The target is a heme-binding protein from a fungus of the order Eurotiales, and its sequence here may cover just one domain. The binder is a helical miniprotein of 68 residues.

Target sequence: MEQIPPNPAPNQIPHRNLFEFPYGEPIILDEAKALITAAERAAYARGLRMCLTVMDSGGNLVAFQRMDGALLISISASHEKARTAVLMKATSKAPENIVTAGGLGLTYLSAGVIAVRGGIPLVRDGKIIGSFAASGGTLEDDEHISWVGASTLRTL

Starting binder sequence: MSEDAKRAKKLLEEYGDKLTPEEKEKFAKKGLDIDEAIKNAIYYAEIGLNDEESVKTYLNGLDEDVKN

Computed backbone of the complex, before any changes:
Amino acid sequence: MEQIPPNPAPNQIPHRNLFEFPYGEPIILDEAKALITAAERAAYARGLRMCLTVMDSGGNLVAFQRMDGALLISISASHEKARTAVLMKATSKAPENIVTAGGLGLTYLSAGVIAVRGGIPLVRDGKIIGSFAASGGTLEDDEHISWVGASTLRTL
Amino acid sequence: MSEDAKRAKKLLEEYGDKLTPEEKEKFAKKGLDIDEAIKNAIYYAEIGLNDEESVKTYLNGLDEDVKN
Repeated sequence: MEQIPPNPAPNQIPHRNLFEFPYGEPIILDEAKALITAAERAAYARGLRMCLTVMDSGGNLVAFQRMDGALLISISASHEKARTAVLMKATSKAPENIVTAGGLGLTYLSAGVIAVRGGIPLVRDGKIIGSFAASGGTLEDDEHISWVGASTLRTL
Repeated sequence: MSEDAKRAKKLLEEYGDKLTPEEKEKFAKKGLDIDEAIKNAIYYAEIGLNDEESVKTYLNGLDEDVKN
């Protein structure tokens, strides 16, 4: 029992305050479009063709964009990364780290999460208002572009 | 705040402190307000949603973006 591998990196165990970190009023469409535009520009400049997804605070789709030439698997991957980020109040890298550590981490997949980085919860005024996700490059590409998109929220 | 988050925050602050006006202009031409992006990443580290490994990946990507 206690020989379960220790939990992976710190962002897989949310800060204790996140249990009291409420879901808030959802991101609106114009904001979602702005995040997608910023991420698309960054992806295009790097020669990437990605799928970009914004979900609201309930994990429901607000906006989606498939860049021409993006892999079709990136459609569902970006949706599931965004959904995972809202539902877990954590980036989708958190379950990736749990699964990578092995052991009981693999049971996490049966909870209906995608264990692949590239999804980020959107936080405003201490509340989760949605999520942003990118998929279509390497894991590092996806992670980078997802942060470009998410960081745009702060400018709105 | 965990030790990992403290290291993540420090990396972000150091990167931000080293940004030149020329580099900030390059990011702006690509549609990114780099000062606000760094503040965002720091905020996420403070609330436990960013870590040192992710920050290193992010900063390496920003370096690649500014080179092009």

The site on the target spans helices, a strand and loops. It mixes nonpolar residues such as F21, V123 and W147 with polar and charged ones such as R46, K93, E143, H144 and S151. All structures and binding effects described here are computed; none has been measured.

Each mutant makes one substitution in the binder and is compared with the working design, meaning the best so far, which is initially the starting binder.

## Mutant 1: lysine to histidine

What does K30->H do in the binder's helix 2? Predicted affinity is essentially unchanged, and the working design stays. The lysine only grazes target R41, and histidine grazes R41 and A45, so this position seems peripheral. Elsewhere, binder D65 gains packing against target H144, while binder E53 loses its salt bridge to target K93.

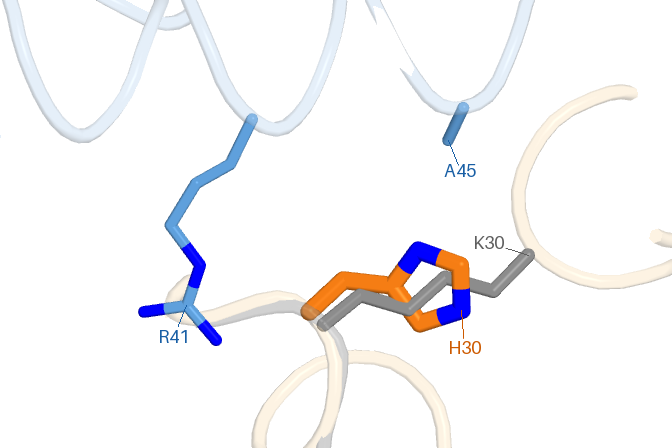
K30->H near target R41 and A45, with the old side chain gray, the new one orange and target residues blue. Dashes in these pictures mark polar contacts in a single prediction; some don't hold up in repeat predictions, and the text doesn't count them.

## Mutant 2: isoleucine to arginine

How does I47->R fare in helix 3? It is inferior by the score. Isoleucine rests against target F21 and V123, whereas arginine keeps only F21, which binder L49 now also touches. A long, charged side chain is probably a poor match for this nonpolar patch.

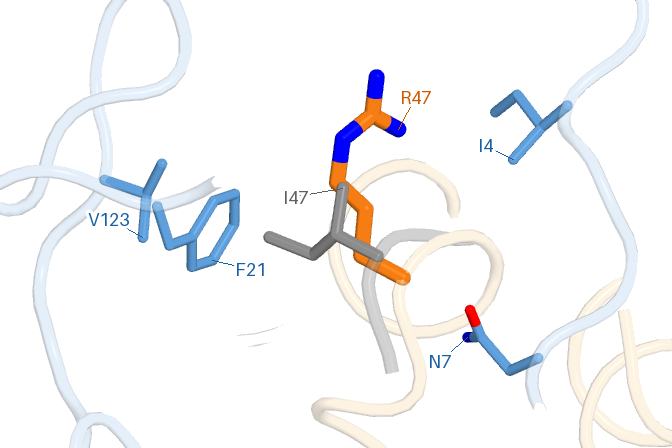
I47->R with target I4, N7, F21 and V123.

## Mutant 3: leucine to tryptophan

What follows from L62->W in helix 4? Predicted affinity decreases. Leucine lies against target H144, but tryptophan cannot be placed reliably. Its double ring may be too bulky, though the uncertain structure leaves that open.

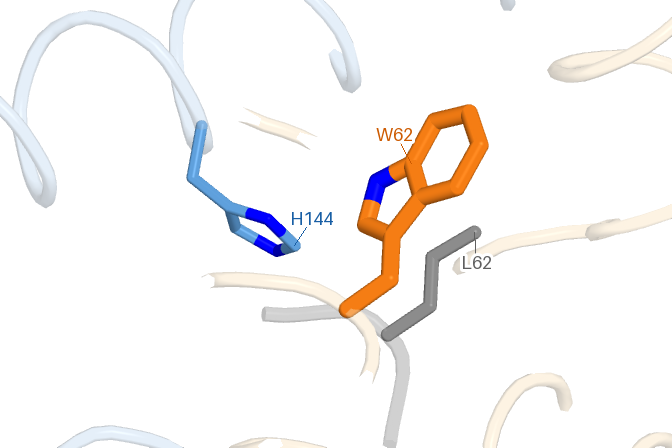
L62->W beside target H144.

## Mutant 4: serine to histidine

What is the effect of S54->H, also in helix 4? The mutant is far inferior by the score. Serine hydrogen-bonds to both K93 and E143 of the target. The model gives no dependable position for histidine, whose ring plausibly cannot fit where a small hydroxyl serves two partners.

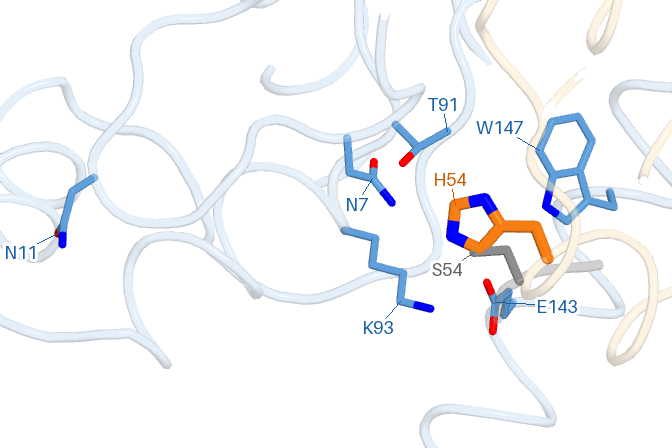
S54->H among target residues including K93, E143 and W147.

## Mutant 5: lysine to glutamine

What happens with K30->Q in helix 2? It is about level by the score and is not adopted. Like lysine, glutamine merely brushes target R41. Three different side chains now perform alike here, suggesting that the position contributes little.

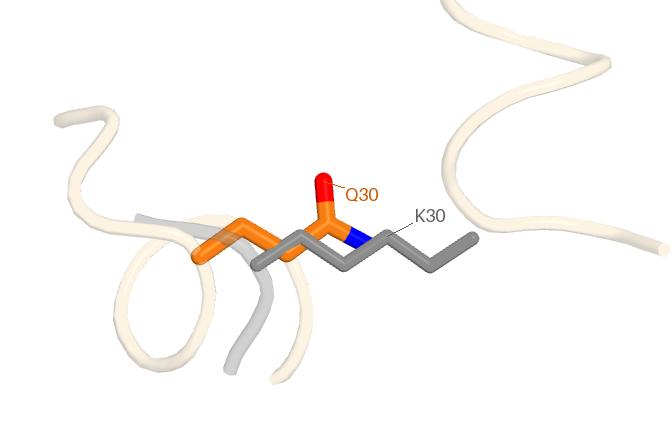
K30->Q, with no target residue near enough to draw.

## Mutant 6: asparagine to isoleucine

What comes of N50->I, in the loop between helices 3 and 4? Predicted affinity increases greatly, and this mutant becomes the working design. Both side chains lie against target W147, but isoleucine offers the indole ring a hydrocarbon surface, which likely suits it better than an amide that prefers water.

Contacts along helix 3 change too. Binder A37 now meets target S151, and binder N40 hydrogen-bonds to the backbone of target S151 and L153. Binder E36, K39 and Y44 give up packing against target T155, R154 and I120, respectively.

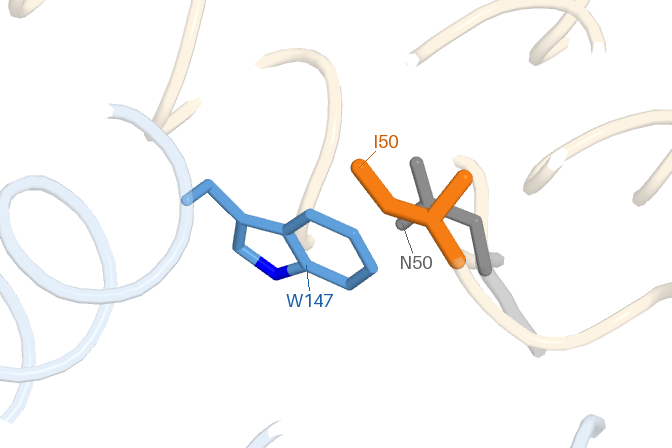
N50->I beside target W147.

## Mutant 7: glutamate to leucine

How does E53->L in helix 4 compare? Predicted affinity decreases sharply. Glutamate forms a salt bridge with target K93, which leucine hardly reaches, although binder Y58 gains contact with target H144. Removing an acid beside a lysine may be the cost, but mutant 1 lost the same bridge harmlessly, so the bridge alone does not explain the drop.

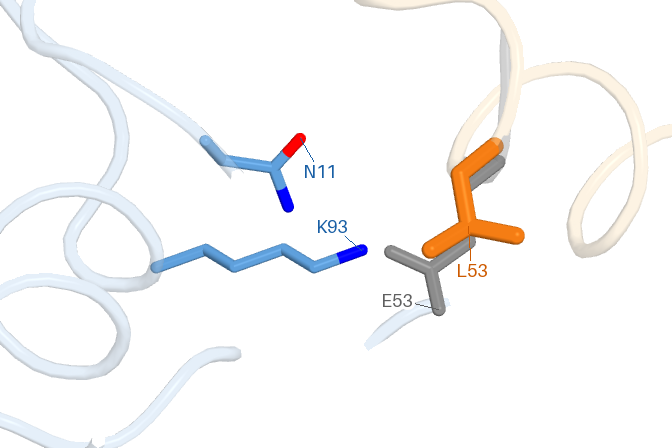
E53->L with target N11 and K93.

## Mutant 8: aspartate to proline

What does D65->P do near the end of helix 4? It is inferior by the score. Aspartate makes a salt bridge to target R46 and a hydrogen bond to target H144; proline makes neither and only skims target A45. New contact between binder T57 and target H144 apparently cannot replace the two polar links.

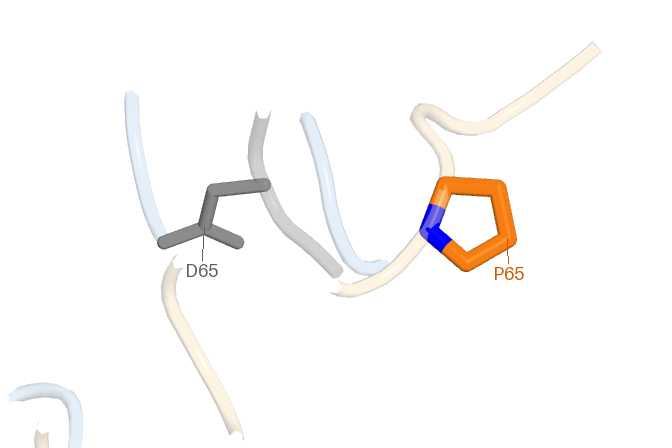
D65->P, with the old binder laid onto the new pose and no target residue near enough to draw.

## Mutant 9: isoleucine to threonine

What is the result of I50->T in the loop? The mutant is far inferior by the score. Threonine is branched like isoleucine and still touches target W147, but it is smaller and carries a hydroxyl. The helix 3 contact changes of mutant 6 are all reversed. Touching W147 seems insufficient unless the side chain offers enough nonpolar surface.

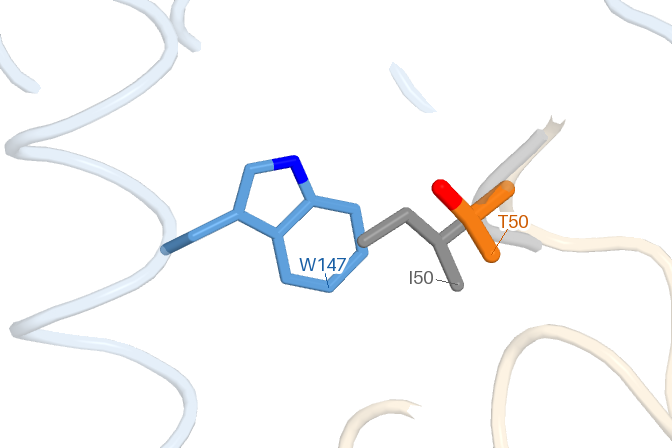
I50->T beside target W147.

## Mutant 10: aspartate to isoleucine

How does the neighboring loop position respond to D51->I? Predicted affinity decreases steeply. The salt bridge to target K93 gives way to packing against target P10. Despite some new packing elsewhere, binder A37 leaves target S151, and binder N40 loses its bonds to the backbone of target S151 and L153. Either the missing charge or this wider rearrangement could be responsible.

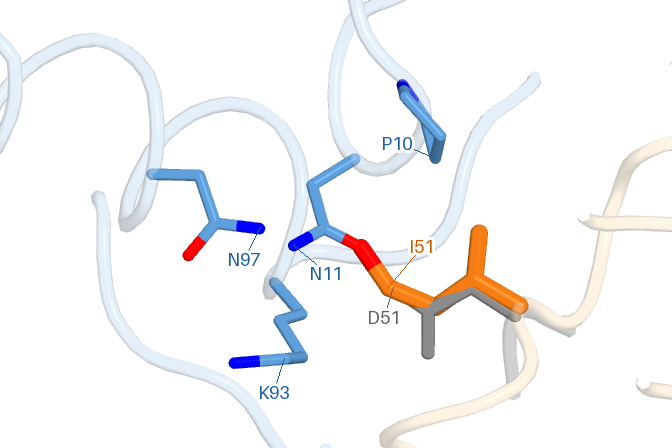
D51->I with target P10, N11, K93 and N97.

## Mutant 11: aspartate to isoleucine

What about D65->I in helix 4? By the score, it is far inferior. Isoleucine can reproduce neither the salt bridge to target R46 nor the hydrogen bond to target H144, and its placement is uncertain. The lost carboxylate is again the likely cause.

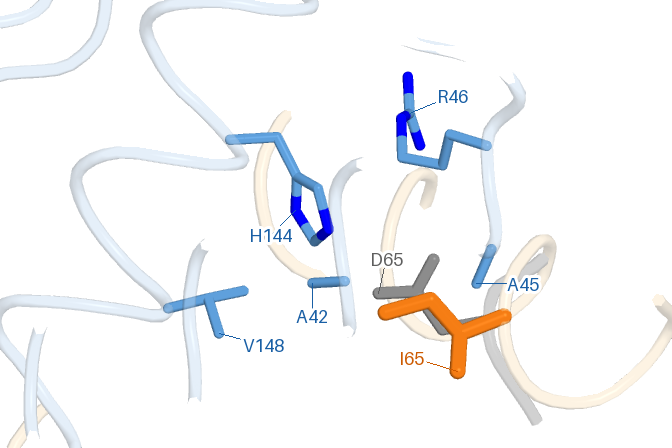
D65->I among target residues including R46, H144 and V148.

## Mutant 12: aspartate to asparagine

Where does D65->N leave the design? Predicted affinity decreases by a wide margin. Asparagine has nearly the shape of aspartate, yet both polar links give way to glancing contacts with target A42, A45, R46 and H144. This close comparison points to the negative charge as what matters.

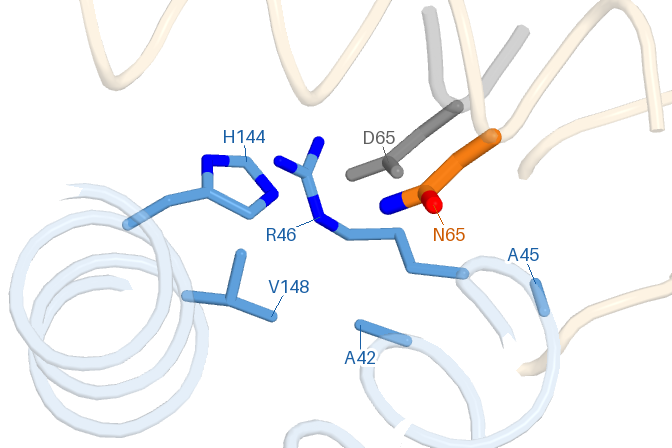
D65->N with target A42, A45, R46, H144 and V148.

## Mutant 13: glycine to glutamine

What does G61->Q bring to helix 4? A large decrease in predicted affinity. The glycine backbone hydrogen-bonds to target R46, while the glutamine has no well-defined placement. Lacking a side chain may be what lets this part of the helix approach the target so closely.

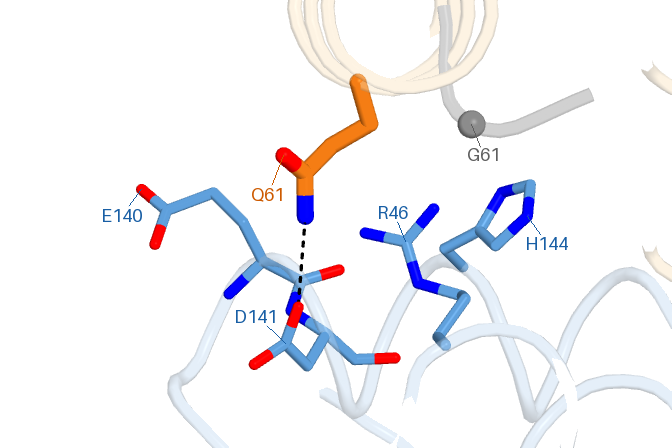
G61->Q with target R46, E140, D141 and H144.

## Mutant 14: isoleucine to glutamate

How does I50->E perform in the loop? It proves far inferior by the score. Glutamate keeps the packing against target W147 and adds a hydrogen bond to it, but brings negative charge close to target E143. The A37 and N40 contacts that the binder gained in mutant 6 also vanish. Repulsion may contribute, though the poor showing of neutral asparagine and threonine suggests a broader preference for nonpolar side chains.

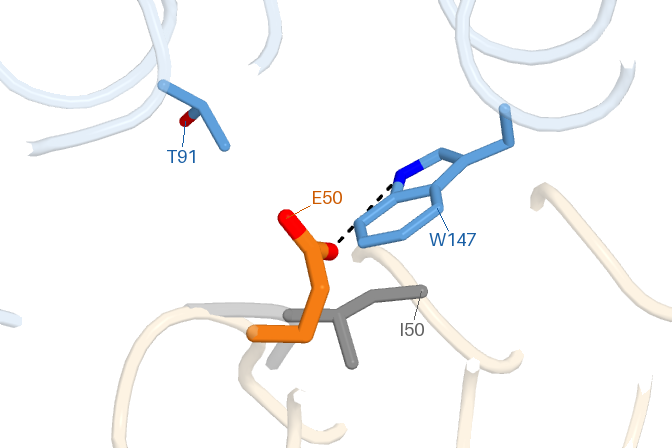
I50->E with target T91 and W147.

## Mutant 15: tyrosine to asparagine

What is the outcome of Y43->N in helix 3? Predicted affinity decreases. Tyrosine covers target V123 and T155. Asparagine keeps T155 and even hydrogen-bonds to it, but no longer reaches V123. The ring's nonpolar coverage appears to be worth more than the added bond.

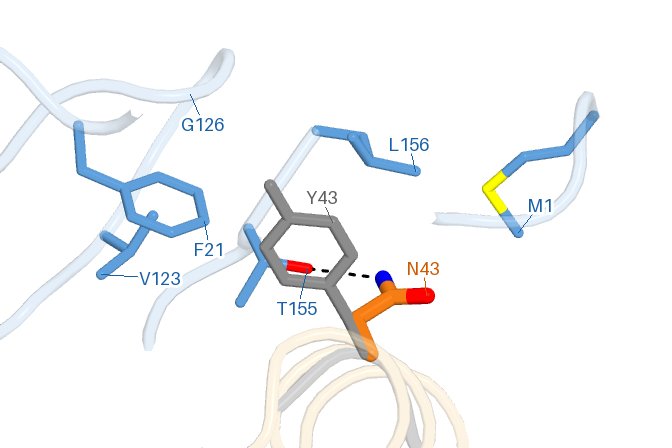
Y43->N among target residues including V123, T155 and L156.

## Mutant 16: glycine to asparagine

How does G48->N affect the loop after helix 3? The mutant is inferior by the score. Glycine has no lasting contact with the target, and asparagine only brushes target R16, so contacts do not account for the result. The turn may favor glycine's backbone freedom.

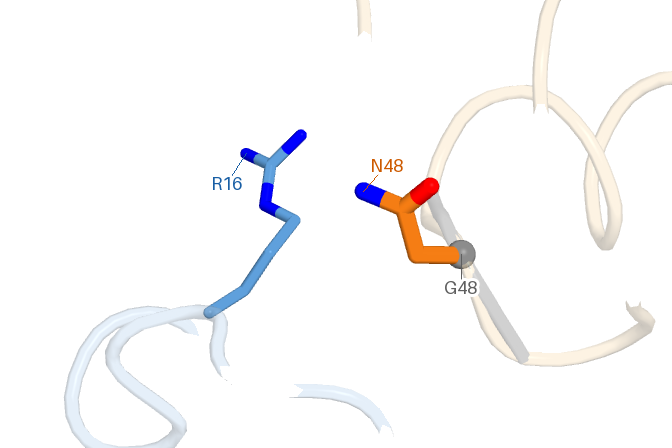
G48->N near target R16.

## Mutant 17: aspartate to serine

What happens with D65->S in helix 4? Predicted affinity decreases strongly. Serine loses the links to target R46 and H144 and holds no persistent target contact; binder A37 also parts from target S151. All four replacements for D65 remove its charge and fare worse, though the contacts do not show why proline costs least.

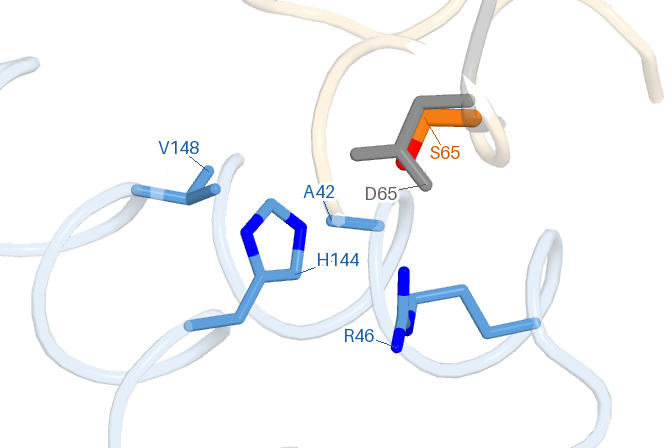
D65->S with target A42, R46, H144 and V148.

## Mutant 18: alanine to methionine

What does A41->M do in the binder's helix 3? It is superior by the score and becomes the working design. Alanine makes no consistent target contact, whereas methionine reaches target W147 and S151, probably filling unused space with its flexible, nonpolar chain. Binder I47 also gains target L18, and binder L49 gains target A90 and T91.

Binder Y44 loses its hydrogen bond to the backbone of target V123, and binder D51 and E53 lose their salt bridges to target K93. The added packing seems to outweigh these losses.

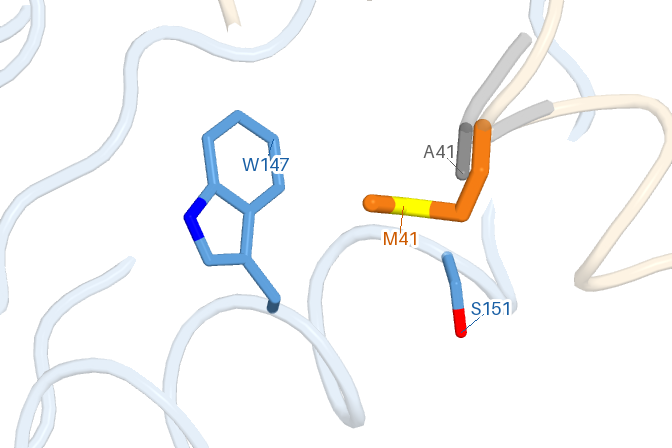
A41->M with target W147 and S151.

## The resulting design

The best design overall carries N50->I and A41->M. It is far superior to the starting binder by the score, and its interface is predicted with confidence.

Final binder sequence: MSEDAKRAKKLLEEYGDKLTPEEKEKFAKKGLDIDEAIKNMIYYAEIGLIDEESVKTYLNGLDEDVKN

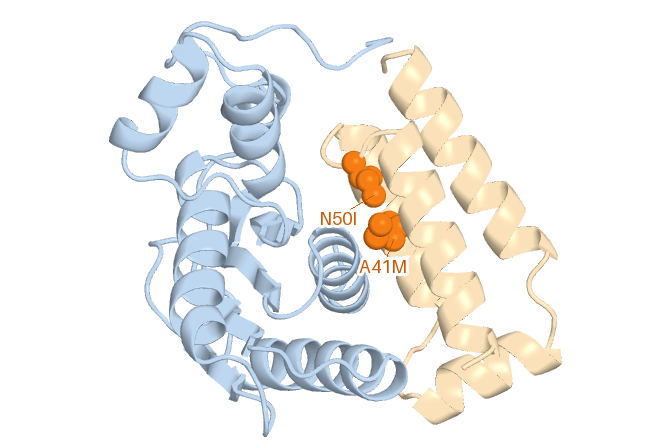
The final complex, with the target pale blue, the binder pale orange and the side chains that differ from the start as orange spheres.

## What this target wants

The predictions favor nonpolar packing around target W147, supplied by binder M41, Y44, L49, I50 and Y58. Position 50 does best with isoleucine among the residues tried, and position 41 benefits from methionine's reach. Nearby, binder Y43 and I47 cover the target's L18, F21 and V123 patch, which favors aromatic or aliphatic side chains. Binder N40 hydrogen-bonds to the target backbone, though no substitution tests it.

Along helix 4, the predictions favor precise polar contacts and little bulk: aspartate at 65 for target R46 and H144, serine at 54 for target K93 and E143, glycine at 61, and leucine over tryptophan at 62. They also favor keeping binder G48, D51 and E53, even though the two acids no longer bridge to target K93 in the final model. Binder position 30 tolerates both changes tried.

The changes to avoid, on these predictions, are polar or charged side chains at binder positions 43, 47 and 50, larger ones at 48, 54, 61 and 62, and uncharged replacements for the acids at 51, 53 and 65.